Side-chain replacements in a minibinder against holo-[acyl-carrier-protein] synthase

The target is bacterial holo-[acyl-carrier-protein] synthase.

Target sequence: MVTGIGVDIIEVARIKDGWEKYQDRFLDRLFTSEEVDYCLQRSSPEVHLAARFAAKEAVVKAFGTGLRGMKWTEIEVVNDQSGRPEIKLHNQAELLAKELEIREVLISLSHTKQQAIAYATALA

Starting binder sequence: DDDDVSRDKKIAYFIIIMLLFKLGRYKPPNGGKISDAAIQKVAKAKPKEDDPASYDKAEAALNAQ

Here is the predicted structure of the unmutated complex.
Amino acid sequence: MVTGIGVDIIEVARIKDGWEKYQDRFLDRLFTSEEVDYCLQRSSPEVHLAARFAAKEAVVKAFGTGLRGMKWTEIEVVNDQSGRPEIKLHNQAELLAKELEIREVLISLSHTKQQAIAYATALA
Amino acid sequence: DDDDVSRDKKIAYFIIIMLLFKLGRYKPPNGGKISDAAIQKVAKAKPKEDDPASYDKAEAALNAQ
Repeated sequence: MVTGIGVDIIEVARIKDGWEKYQDRFLDRLFTSEEVDYCLQRSSPEVHLAARFAAKEAVVKAFGTGLRGMKWTEIEVVNDQSGRPEIKLHNQAELLAKELEIREVLISLSHTKQQAIAYATALA
Repeated sequence: DDDDVSRDKKIAYFIIIMLLFKLGRYKPPNGGKISDAAIQKVAKAKPKEDDPASYDKAEAALNAQ
């Protein structure tokens, strides 16, 4: 049963600017080391980083609570062997999902060179 | 020095400004670059990423003349 949906769009330049300004500390605030490693293997890492942030925002919107003590790194985009993105929740994000009776979060990502969009569905 | 904003707080404020820009609640000058001056304005409001109500003060600080 769908309990929430969220969509988010972001300009890639916003992620690129923060990364250029604050380097690894910017990335570490928003992304796990696994997410950073995946994105840096792509030809345009900033596009893929922006898509991951849009995914985290879309998930937060699907929860309907705002961040509420979660950290951005607790909403992790992981990829299976075929490259399909999935959501893994950690720590406070995992606890909040259990409180909300959310058993699964589905996502889809898309981007151009300038913008990234993510859609998230929270399932009970 | 109480006016010294830690690097971690500067990054948090940058993220809040980025979210306000995305929402159309702030337009950075000069093609969308978020300046150190903008970060200092937001720092006075002391918003929190996980408190959307605090974004109102950050928005007001950014848009003040």

All structures here are computed, so every effect on binding is a prediction rather than a measurement.

Round 1. M18F replaces a methionine in the binder's first helix that lies against target I10, R14, I15 and F53. The variant's predicted affinity drops sharply, and the starting design remains the reference, meaning the best design so far. The model cannot place the variant reliably, so its contacts are unknown. A rigid ring may fit poorly where a flexible chain can adapt.

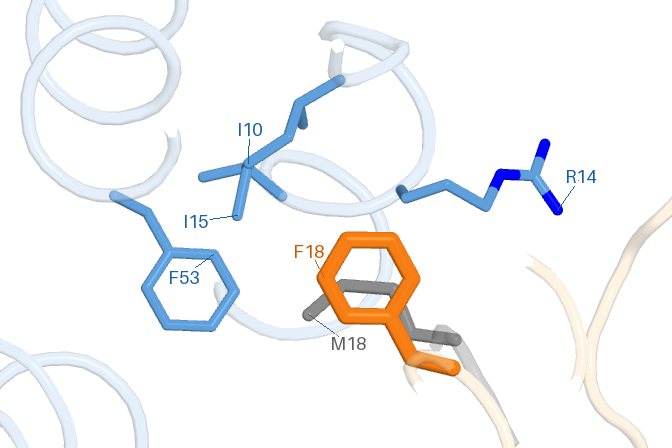
M18F is shown with the old side chain in gray, the new one in orange, and target I10, R14, I15 and F53 in blue. Throughout, dashed lines are the polar contacts of just the one model drawn; some don't hold up in repeat predictions, and the text doesn't count them.

Round 2. M18W puts tryptophan in place of the same methionine, among the same target residues. With M18W, predicted binding weakens. The tryptophan keeps those neighbors and binder I34 gains a backbone hydrogen bond to target D17, but binder L19 and K22 lose their packing against target F53 and D8, respectively. The extra bulk probably disturbs how the helix sits.

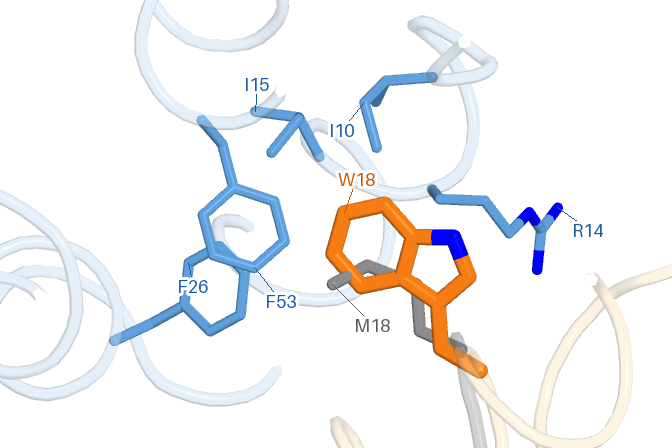
M18W is shown with target I10, R14, I15, F26 and F53.

Round 3. R7G/K33Y changes a first-helix arginine that rests against target R25 and a loop lysine that rests against target D17. The pair is likely detrimental to binding relative to the reference. Binder G7 hardly reaches target R25, and Y33 only grazes target R14, D17 and K21. Lost packing at either site could be responsible, as could glycine's tendency to loosen a helix.

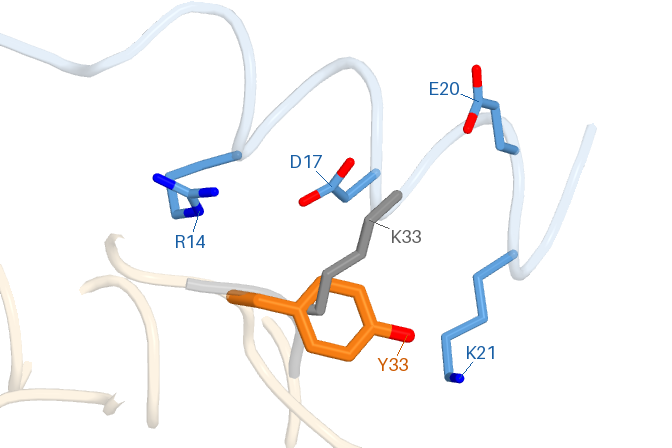
K33Y is shown with target R14, D17, E20 and K21.

Round 4. F14K/I15W alters two first-helix neighbors: F14, which contacts target D17, G18, K21, Y22 and F26, and I15, which contacts target R29 and L30. Introduced into the reference, the pair produces a large predicted loss in binding. No dependable bound structure emerges. Putting a charge in the phenylalanine's place and crowding the isoleucine's space are both plausible causes, and this round cannot separate them.

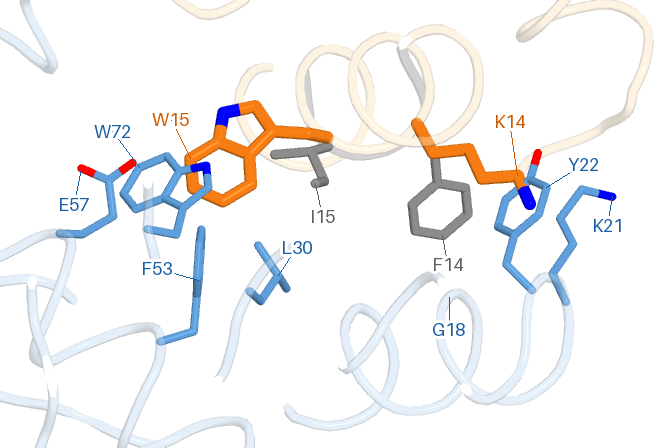
F14K/I15W is laid onto the reference's pose, with target G18, K21, Y22, L30, F53, E57 and W72.

Round 5. R7V/A12T replaces the arginine lying against the like-charged target R25 and a first-helix alanine that just brushes target R29. After R7V/A12T, predicted affinity is higher, and this variant becomes the reference. Binder V7 still packs against target R25, while T12 and the backbone of binder D8 form hydrogen bonds to target R29, which loses its packing with binder I15. Relief of charge repulsion and the new hydrogen bonds may both contribute.

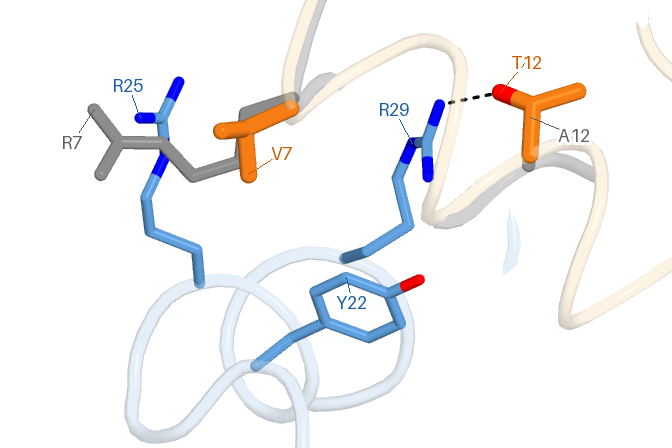
R7V/A12T is shown with target Y22, R25 and R29.

Round 6. L23R changes a first-helix leucine that has no consistent contact with the target. The variant's predicted affinity increases, so L23R is carried forward. The arginine forms a salt bridge with target E57, although binder M18 loses its contact with target I10. A long, positive side chain apparently reaches an acidic partner that leucine cannot use.

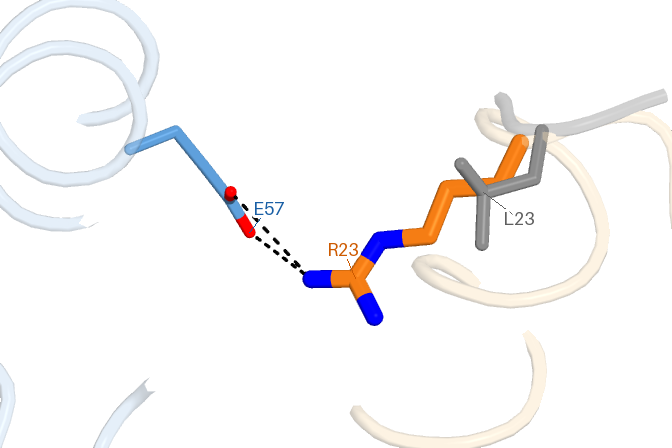
L23R is shown with target E57.

Round 7. I39Y replaces an isoleucine in the binder's second helix that makes only glancing contact with target K21 and Y22. With I39Y, modeled binding weakens greatly. The tyrosine gains a hydrogen bond to target Y22, but target K21 loses both its packing with binder F14 and its salt bridge with binder D36, and binder K33 comes off target D17. The larger ring seems to disrupt more than its hydrogen bond repays.

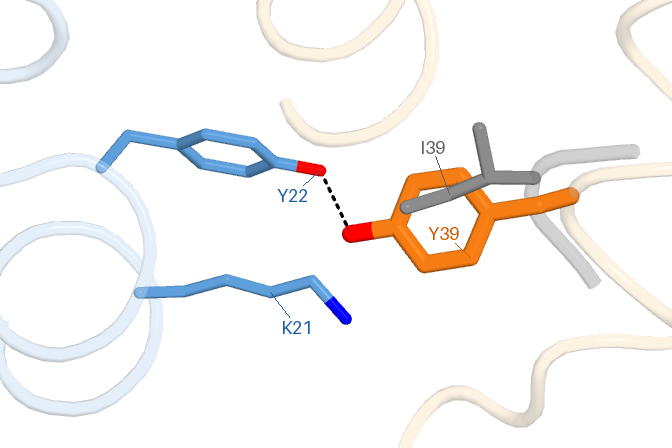
I39Y is shown with target K21 and Y22.

Round 8. V7D/T12E puts acids in place of the valine against target R25 and the threonine bonded to target R29. The pair is likely neutral for binding, and the reference keeps V7 and T12. Each acid forms a salt bridge with its arginine, while binder D8 loses its backbone bond to target R29 and binder F14 loses contact with target D17. Those losses, or the cost of stripping water from the charges, may cancel the gain.

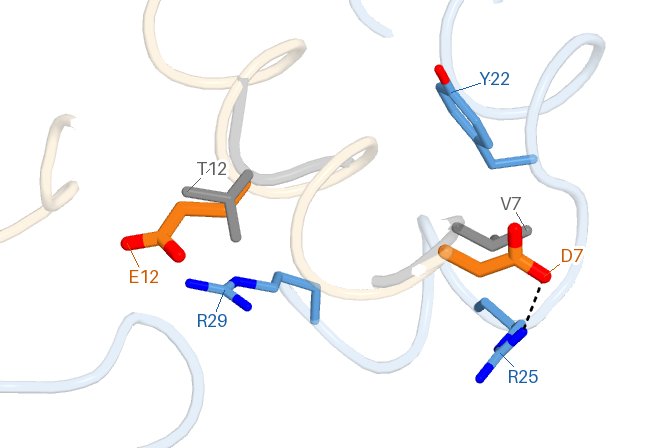
V7D/T12E is shown with target Y22, R25 and R29.

Round 9. T12E/K22Y again changes the threonine bonded to target R29, along with a first-helix lysine that pairs with target D8, packs against target I10 and sits near target K61. Introduced into the reference, these replacements produce a large loss in computed binding. Binder E12 pairs with target R29. The new tyrosine lies against target I10, E11 and R14 and hydrogen-bonds to the E11 backbone, but the bridge to target D8 is gone and binder F14 loses contact with target K21. Since T12E is tolerated alongside V7D, the missing lysine is the likelier cause, though neither replacement is tested alone.

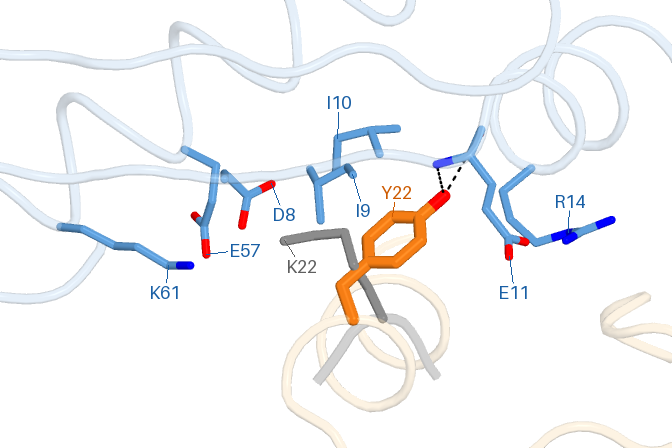
K22Y is shown with target D8, I9, I10, E11, R14, E57 and K61.

Round 10. D4S/K22G replaces a loop aspartate with no lasting target contact and the same lysine that pairs with target D8. After D4S/K22G, predicted affinity is lower. Binder S4 makes no lasting contact either, and G22 only skims target I9. Binder L19, F21 and D50 pick up contacts with target W72, E11 and R68, respectively. The result again suggests that the lysine's salt bridge matters, although a more flexible helix or D4S could also contribute.

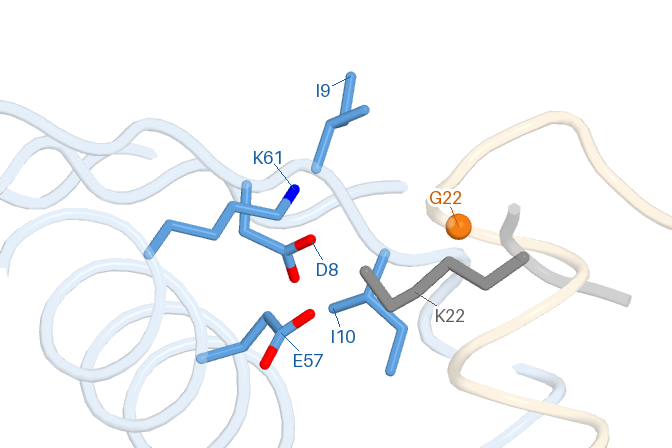
K22G is shown with target D8, I9, I10, E57 and K61.

Round 11. A45V changes a second-helix alanine that makes no regular contact with the target. The variant's computed affinity increases, and it becomes the reference. Valine makes no regular contact either, so the interface does not explain the gain. Better packing within the binder is one possibility.

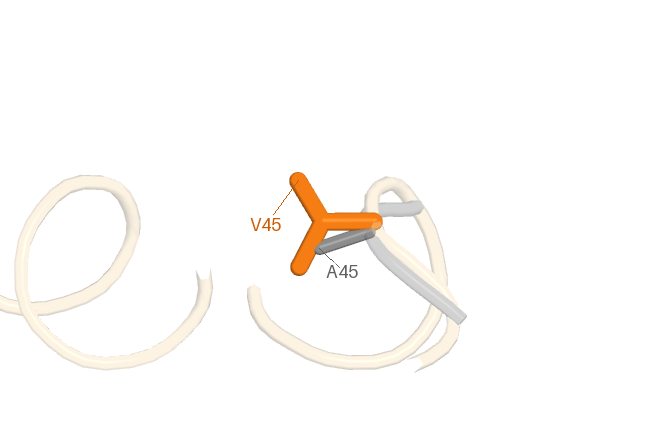
A45V is shown with no target residue close enough to be drawn.

Round 12. K10Y/I34D replaces a first-helix lysine lying against target Y22 and a loop isoleucine that lightly brushes target K21. With K10Y/I34D, predicted binding weakens severely. The model finds no trustworthy placement for this variant. Tyrosine might crowd target Y22, or aspartate might unsettle the binder's loop, but there are no reliable contacts to decide between them.

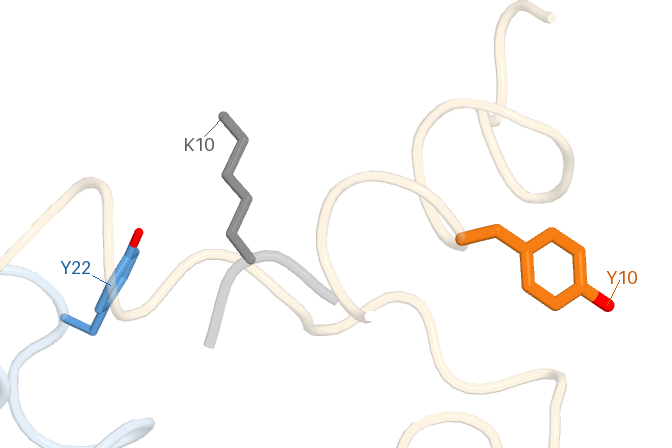
K10Y is laid onto the reference's pose, with target Y22.

Round 13. E49M changes a loop glutamate that forms a salt bridge with target R29 and a hydrogen bond with target W72. The replacement is likely neutral for binding and is not kept. Methionine gives up both polar interactions and settles against target L67, while binder K33 gains a salt bridge with target D17. The exchange appears to be roughly even.

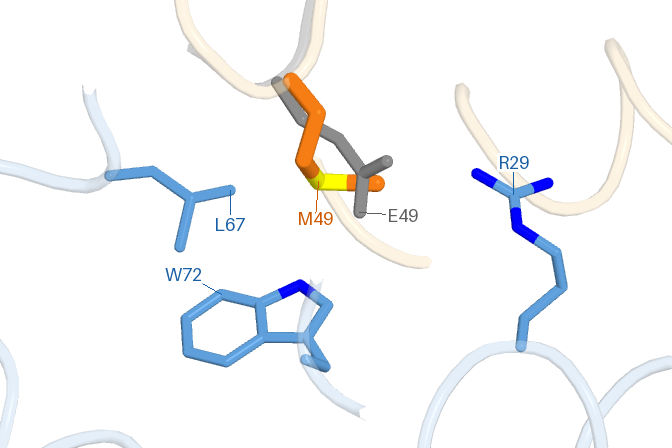
E49M is shown with target R29, L67 and W72.

Round 14. K10V replaces the lysine against target Y22, this time as a single change. Introduced into the reference, it produces a predicted loss in binding. Valine still touches target Y22, so the contacts offer no clear explanation. Lysine's reach, charge or greater preference for a helix may matter here.

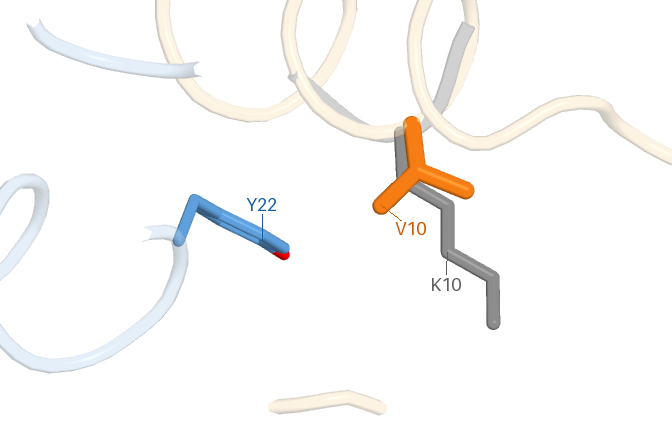
K10V is shown with target Y22.

Round 15. I34V shortens the loop isoleucine that just reaches target K21. After I34V, predicted affinity is about the same, and the reference keeps isoleucine. Valine makes the same marginal contact, which suggests that the missing carbon does little for the interface.

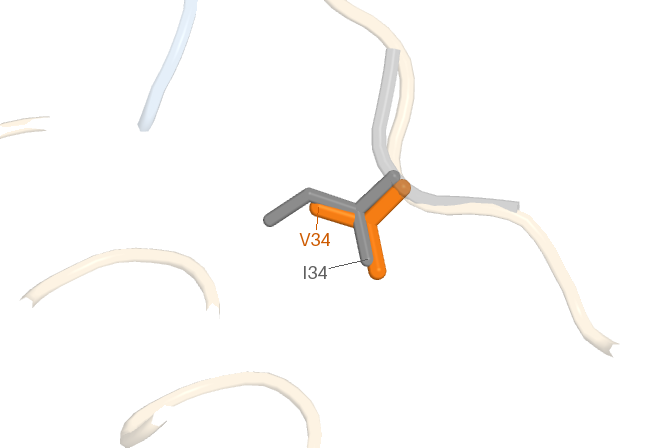
I34V is shown with no target residue near enough to be drawn.

Round 16. K33N replaces the loop lysine resting against target D17. With K33N, modeled binding holds steady, and the reference is unchanged. Asparagine keeps that contact, binder I34 adds a backbone hydrogen bond to target D17, and binder I39 packs against target K21. A positive charge at position 33 seems dispensable if the loop stays in contact.

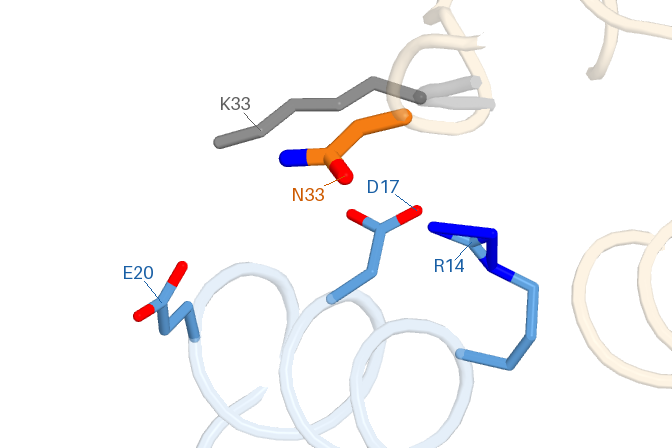
K33N is shown with target R14, D17 and E20.

The best design overall is the reference from round 11, which carries R7V/A12T/L23R/A45V. It is predicted to bind far better than the starting design, and its interface is modeled with confidence.

Final binder sequence: DDDDVSVDKKITYFIIIMLLFKRGRYKPPNGGKISDAAIQKVAKVKPKEDDPASYDKAEAALNAQ

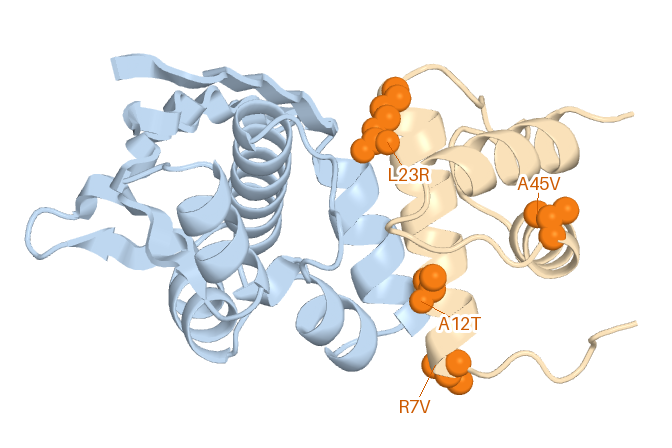
The whole final complex is shown with the target in pale blue, the binder in pale orange, and side chains that differ from the start as orange spheres.

Against this target, the predictions favor a first helix with a nonpolar face and charged or polar residues at its edges. Binder I11, F14, I15, M18 and L19 form that face, covering target I15, Y22, F26, L30 and F53. Binder position 18 prefers flexible methionine to either aromatic tried. At one end, binder K22 and R23 supply long, positive side chains for target D8 and E57. At the other, binder V7 and T12 together suit target R25 and R29, and a pair of acids there adds no predicted benefit. Lysine is favored over valine at binder position 10, and valine over alanine at position 45.

The binder's loops tolerate K33N, I34V and E49M individually, without predicted gain. The models argue against aromatic bulk at position 18 and against tyrosine at 39, where binder D36 loses its salt bridge with target K21. They also discourage removing binder K22 and introducing R7G/K33Y, F14K/I15W or K10Y/I34D, though that evidence comes only from paired replacements.